# Shaping a helical minibinder against a WGR domain-containing protein

The target is a WGR domain-containing protein from an unclassified Hyphomicrobiales bacterium; the sequence used may represent a single domain.

Target sequence: MADEFVIESRTANTIKVRHLAHGHRYTFHVKTEASRRILRVGLGQRNRKASLPITAFETAARTFAEREARKAGLID

Starting minibinder, 75 residues: NRRLYRRLSILYRLNRSFYREYIEMLRYYQEYLRNNGGRGAEEIREIIRIIRERIEQFIQLLRFIRRAMRRVRAQ

Folding the sequences together gives this model.
């Protein structure tokens, strides 16, 4: 599958990704829950010019962010 | 179609998980505003408004998915 997102920033505690076609920005925070590092949703920023709402791509954004965070050793 | 119904069910559960996370985020900011209603209150109110808008979008998405699931099951 071709990537629909790019990483805009990545720190030890936060990964931000942007949807290429629609411009929405998604924020995920690294949290330790039950002895596991996982991503929890943070407040993203919608692109006011996009034709589809920011929530339309939230699941795909999490999948991409989890893949990249795992590669970087940020989550388990 | 059984495969379509299963895919819709998975999609429903994933989006319901986001809905729940946004509800938790809403509760966090509402509590924060109650305890710290001076500095930055206008910013927090705007954040709460945005979160509520996103929750409404998830509610509509969940309703849409459920209607699609019902249609598939009726076939």

The target site includes a strand bearing Arg40 and Val41, the following loop through Gly42, Leu43 and Gly44, and a helix presenting Ile54, Thr55, Glu58, Thr59 and Arg62. The binder initially meets it with Phe18, Glu21, Tyr22 and Met25 from helix 1, and Ile47, Arg54, Gln57 and Phe58 from helix 2.

All structures and outcomes here are predictions about the interface, untested by experiment. Each variant swaps binder residues in the working design, the best so far, and is compared with it.

## The helical faces and their surroundings

The first variant combines p.Asn15Tyr in helix 1 with p.Leu61Phe in helix 2 and is computed to be strongly unfavorable. The original residues only graze target Thr59 and Thr55, respectively, and the variant yields no reliable binding geometry. Aromatic rings may crowd this edge, though either swap could be responsible.

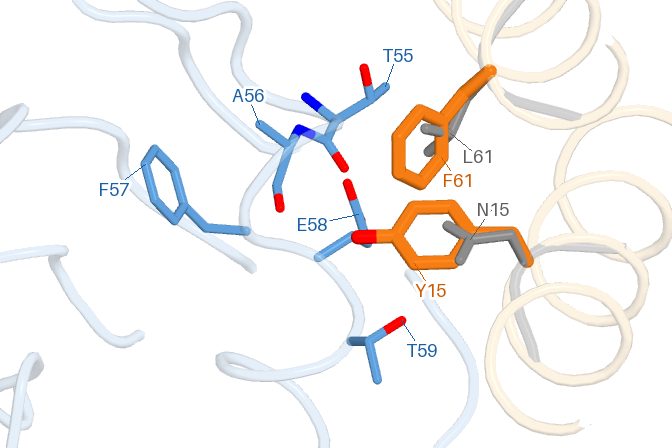
Swaps p.Asn15Tyr and p.Leu61Phe near target Thr55 and Thr59, with old side chains gray, new ones orange and target residues blue. Dashes in these pictures mark polar contacts in a single prediction; the discussion ignores those that don't recur across predictions.

The swap p.Tyr22Lys is also computed to be highly unfavorable. Tyrosine rests against target Val41 and Glu58 and hydrogen-bonds to the latter. Lysine could in principle pair with that glutamate, but the complex becomes uncertain, suggesting that charge cannot replace the ring and hydroxyl.

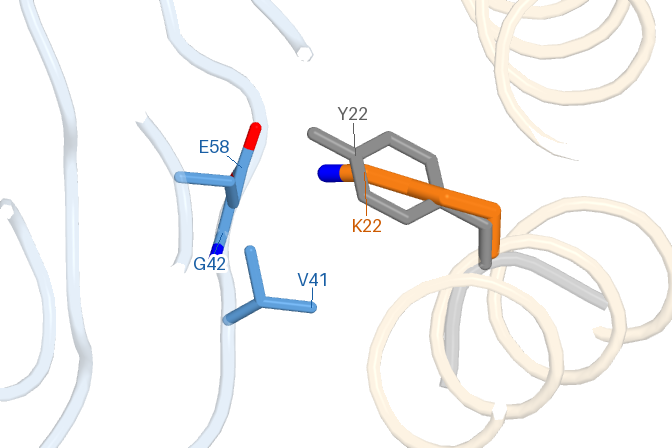
Swap p.Tyr22Lys beside target Val41 and Glu58.

Together, p.Tyr32Leu in helix 1 and p.Gln60Ala in helix 2 are computed to be favorable, and both enter the working design. Neither position touches the target consistently before or after, so contacts do not explain the gain. Leucine and alanine both suit helices and might support the fold.

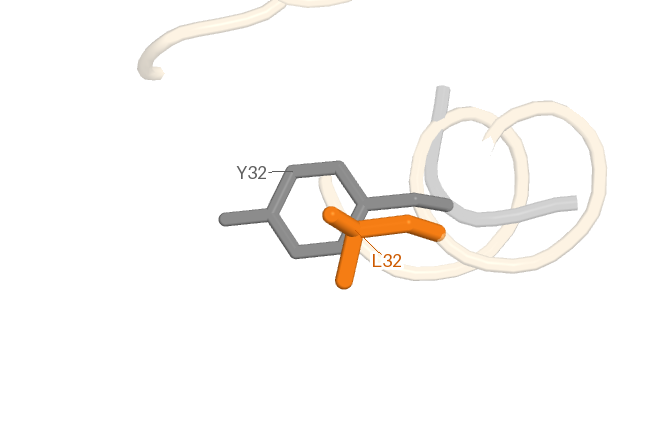
Swap p.Tyr32Leu, with no target residue near enough to draw.

The pair p.Asn15Thr and p.Phe58Thr is computed to be favorable and is also kept. Position 15 stays marginal, while Thr58 merely brushes target Thr55 and Glu58, where phenylalanine packed. Binder Leu11 now meets target Thr59, binder Ile51 meets target Leu43, and binder Arg54 moves its hydrogen bond from the backbone of target Gly44 to that of Leu43. The helices may settle differently, but neither swap can be credited alone.

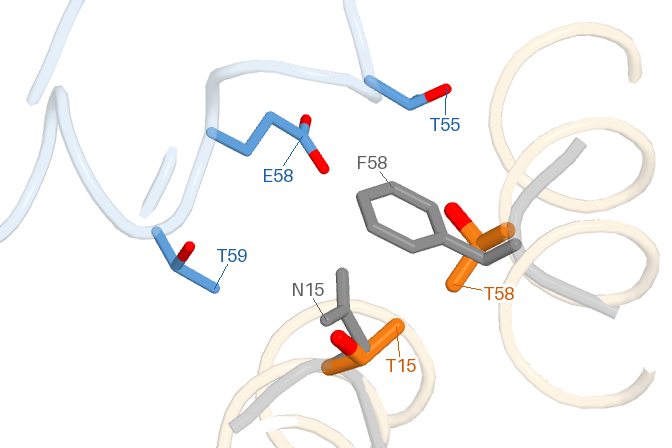
Swaps p.Asn15Thr and p.Phe58Thr near target Thr55, Glu58 and Thr59.

## Between the target's strand and helix

Combining p.Phe18Trp with p.Glu21Gln is computed to be markedly unfavorable. Binder Phe18 nestles among target Phe28, Val41, Glu58, Thr59 and Arg62. Binder Glu21 forms salt bridges with target Arg40 and Arg62 and hydrogen-bonds to the Val41 backbone. The variant cannot be placed reliably, perhaps because of added bulk, lost charge or both.

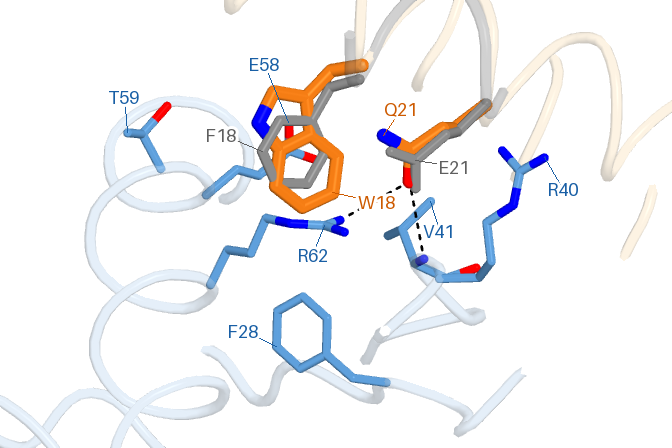
Swaps p.Phe18Trp and p.Glu21Gln among target Phe28, Arg40, Val41 and Arg62.

A variant carrying p.Thr15Gln and p.Phe18Thr is computed to be strongly unfavorable. It alters both a faint contact with target Thr59 and the broad packing of binder Phe18, leaving no dependable complex. Threonine may be too small or polar at 18, although glutamine could contribute.

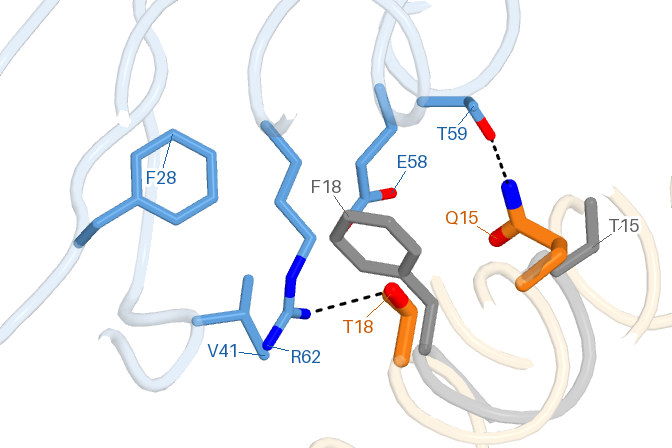
Swaps p.Thr15Gln and p.Phe18Thr near target Val41, Glu58 and Thr59.

On its own, p.Phe18Lys is computed to be very unfavorable. The ring's packing gives way to an uncertain arrangement. A positive charge probably fits poorly beside the target's nonpolar Phe28 and Val41 and its positive Arg62.

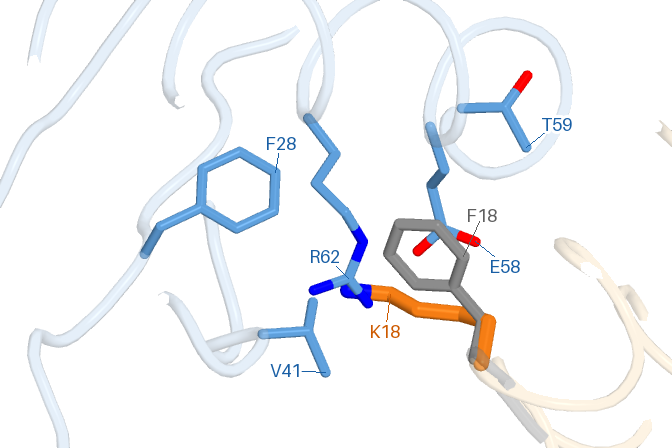
Swap p.Phe18Lys among target Phe28, Val41 and Arg62.

## Around the target's loop

The swap p.Arg54Asn is computed to be sharply unfavorable. Arginine hydrogen-bonds to the backbone of target Leu43 and lies against Ile54; with asparagine, no trustworthy complex emerges. The shorter side chain may be unable to span loop and helix.

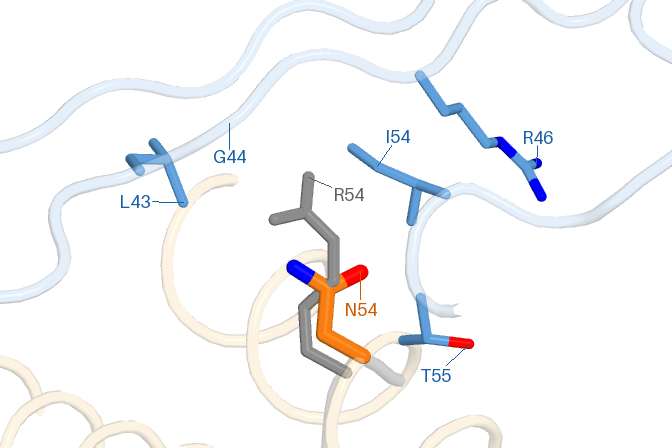
Swap p.Arg54Asn near target Leu43, Gly44 and Ile54.

Pairing p.Ile51Arg with p.Arg54Met is likewise computed to be strongly unfavorable. Both original residues engage target Leu43, and the variant's placement is unresolved. Arginine brings charge to a nonpolar contact, while methionine's side chain cannot donate a hydrogen bond; either could matter.

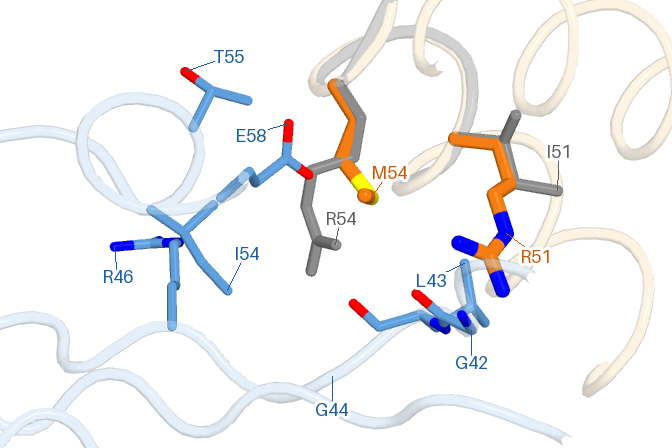
Swaps p.Ile51Arg and p.Arg54Met beside target Leu43 and Ile54.

The swaps p.Tyr22His and p.Ile51Leu are computed to be unfavorable by a wide margin. The original residues contact target Val41 and Glu58, and Leu43, respectively, but the new ones cannot be located with confidence. Histidine's shorter reach or leucine's different branching may spoil the fit.

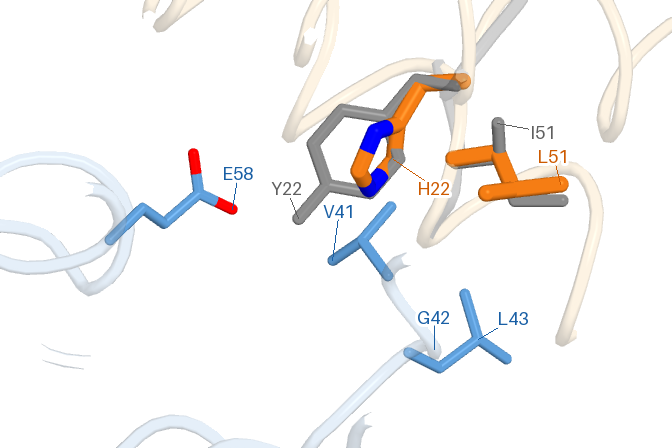
Swaps p.Tyr22His and p.Ile51Leu near target Val41, Leu43 and Glu58.

## Along the target's helix

The combination of p.Glu21Thr and p.Gln57Glu is computed to be highly unfavorable. It removes the carboxylate bridging target Arg40 and Arg62 and adds one at a position that contacts target Thr55. No reliable binding mode remains.

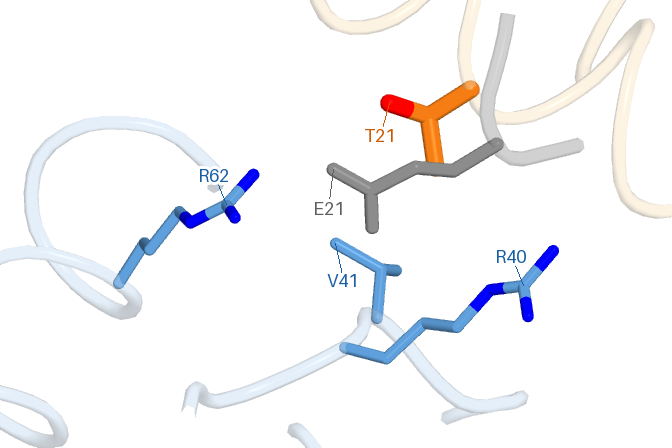
Swap p.Glu21Thr beside target Arg40, Val41 and Arg62.

Alone, p.Gln57Glu is computed to be about neutral and is not kept. Glutamate preserves the packing against target Thr55, although binder Ile51 and Arg54 lose their contacts with target Leu43. This points to the removal of Glu21 as the likely problem in the preceding variant.

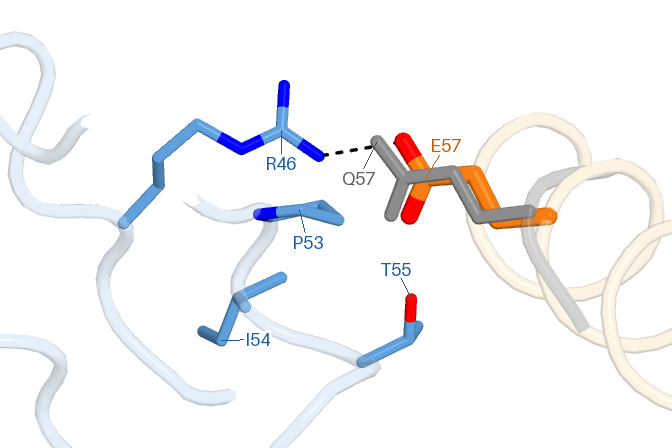
Swap p.Gln57Glu near target Arg46, Pro53 and Thr55.

Joining p.Asn36Ser to p.Gln57Glu is again computed to be essentially neutral, so the working design stands. Position 36, in a binder loop, has no stable target contact with either side chain. Binder Glu57 still meets target Thr55, and the same Leu43 contacts disappear.

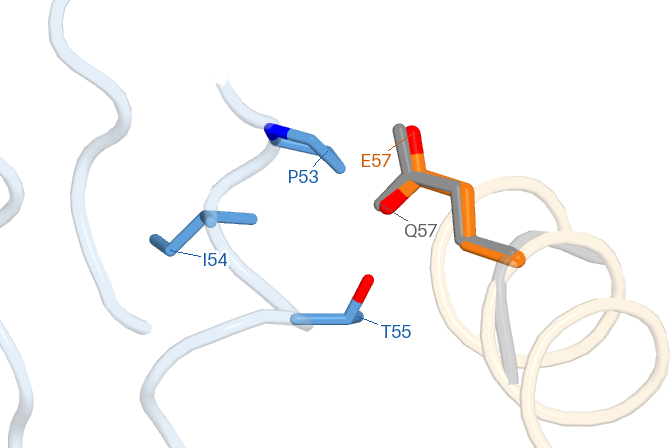
Swap p.Gln57Glu beside target Pro53, Ile54 and Thr55.

The variant with p.Thr15Asn and p.Phe18Asn is computed to be strongly unfavorable. Neither the light touch on target Thr59 nor the ring's packing has a reliably modelled replacement. Since earlier designs tolerate Asn15, a polar amide at 18 is the likelier cause.

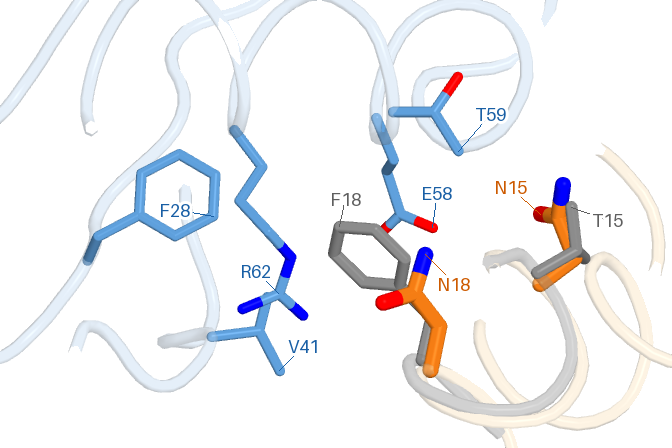
Swaps p.Thr15Asn and p.Phe18Asn near target Phe28, Val41 and Thr59.

Together, p.Leu11Ile and p.Leu61Ile are computed to be markedly unfavorable. Position 11 loses its packing against target Thr59, while position 61 sits more firmly against Thr55. Binder Ile51 leaves target Leu43, and binder Arg54 returns its hydrogen bond to target Gly44. Isoleucine branches nearer the backbone than leucine, which may disturb the helices here.

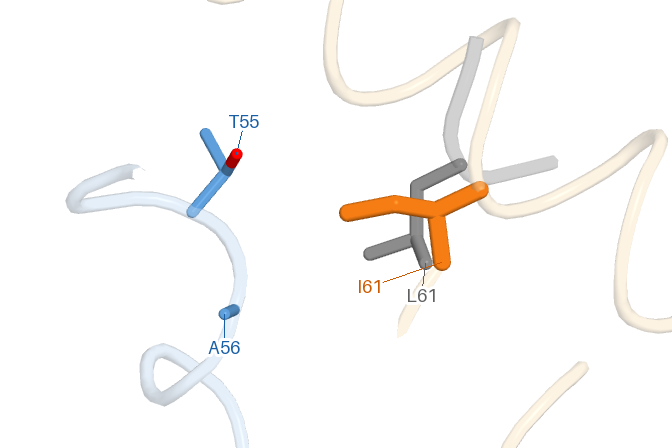
Swap p.Leu61Ile beside target Thr55 and Ala56.

The swap p.Phe18Ile is computed to be favorable and joins the working design. Of the ring's partners, isoleucine retains only target Glu58. Binder Ser17, however, gains a hydrogen bond to target Arg62. Binder Arg54 shifts its bond from the backbone of target Leu43 to Gly44 and adds packing against Thr55, while binder Ile51 loses Leu43. A compact hydrophobe may let neighbors settle without introducing the polarity of threonine, asparagine or lysine.

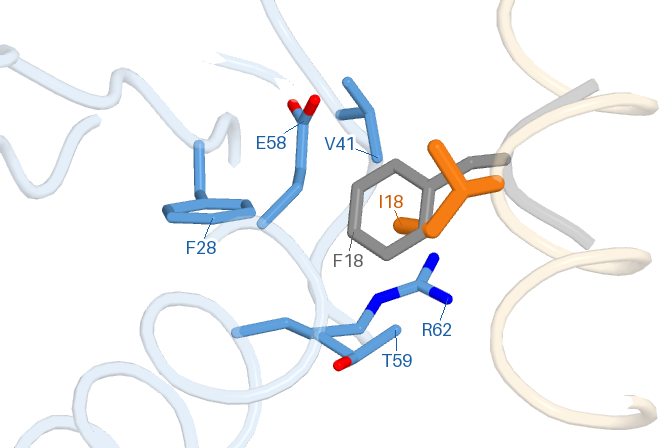
Swap p.Phe18Ile among target Phe28, Val41, Glu58 and Arg62.

## Beside the target's arginines

In helix 1, p.Ser17Glu is computed to be roughly neutral, and serine stays. The hydrogen bond to target Arg62 becomes a salt bridge. That arginine already pairs with binder Glu21, so another acid may add little.

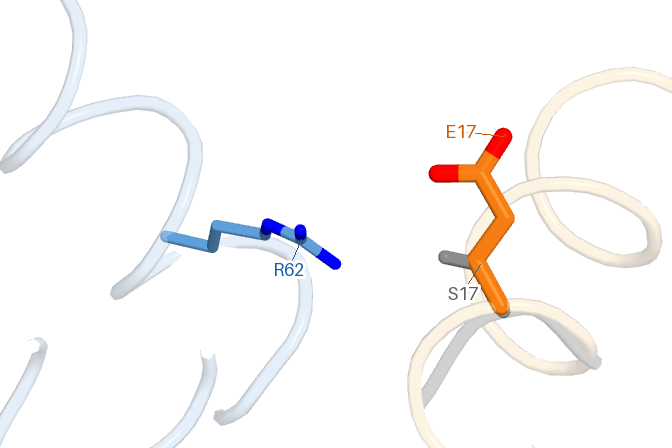
Swap p.Ser17Glu beside target Arg62.

Farther along helix 1, p.Glu24Met is computed to be favorable and is retained. Glutamate only skims target Arg40, whereas methionine packs against it; binder Tyr22 meanwhile loses contact with target Val41. Arginine offers a hydrocarbon stem as well as a charge, which may suit a flexible nonpolar neighbor.

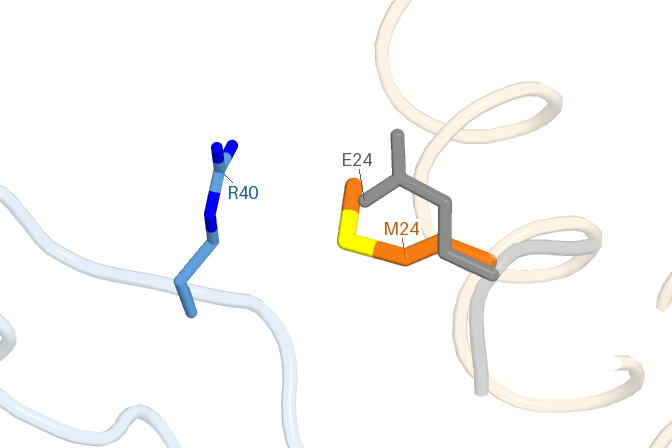
Swap p.Glu24Met beside target Arg40.

## The interface as a whole

The best design carries p.Asn15Thr, p.Phe18Ile, p.Glu24Met, p.Tyr32Leu, p.Phe58Thr and p.Gln60Ala. Its interface is confidently modelled and is computed to be far more favorable than the starting one.

Final sequence: NRRLYRRLSILYRLTRSIYREYIMMLRYYQELLRNNGGRGAEEIREIIRIIRERIEQTIALLRFIRRAMRRVRAQ

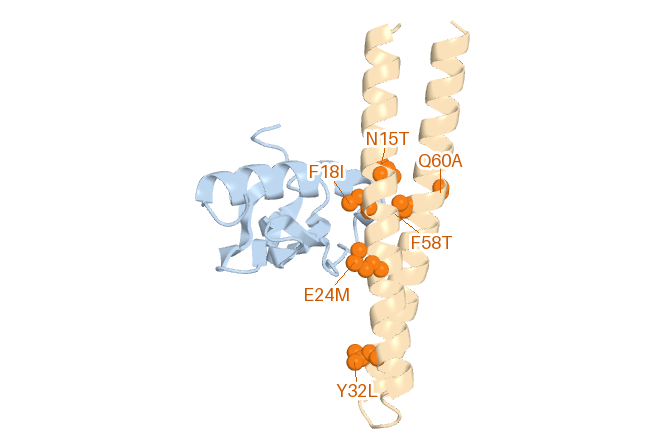
The final complex, with the target pale blue, the binder pale orange and side chains changed from the start as orange spheres.

On binder helix 1, the predictions favor glutamate at 21 between target Arg40 and Arg62, tyrosine at 22 bonding to target Glu58, and a hydrophobe at 18, with isoleucine preferred to phenylalanine. Methionine at 24 suits target Arg40, and position 17 accepts serine or glutamate. On helix 2, they favor arginine at 54 reaching the target's loop backbone, and allow glutamine or glutamate at 57. Binder Met25 and Ile47 cover target Leu43, and binder Leu14 meets target Thr59, though these positions are never varied.

The predictions argue most directly against lysine at 18 or 22 and asparagine at 54. Paired swaps also caution, less conclusively, against small polar residues at 18, removing the charge at 21, aromatic rings at both 15 and 61, and isoleucine at both 11 and 61.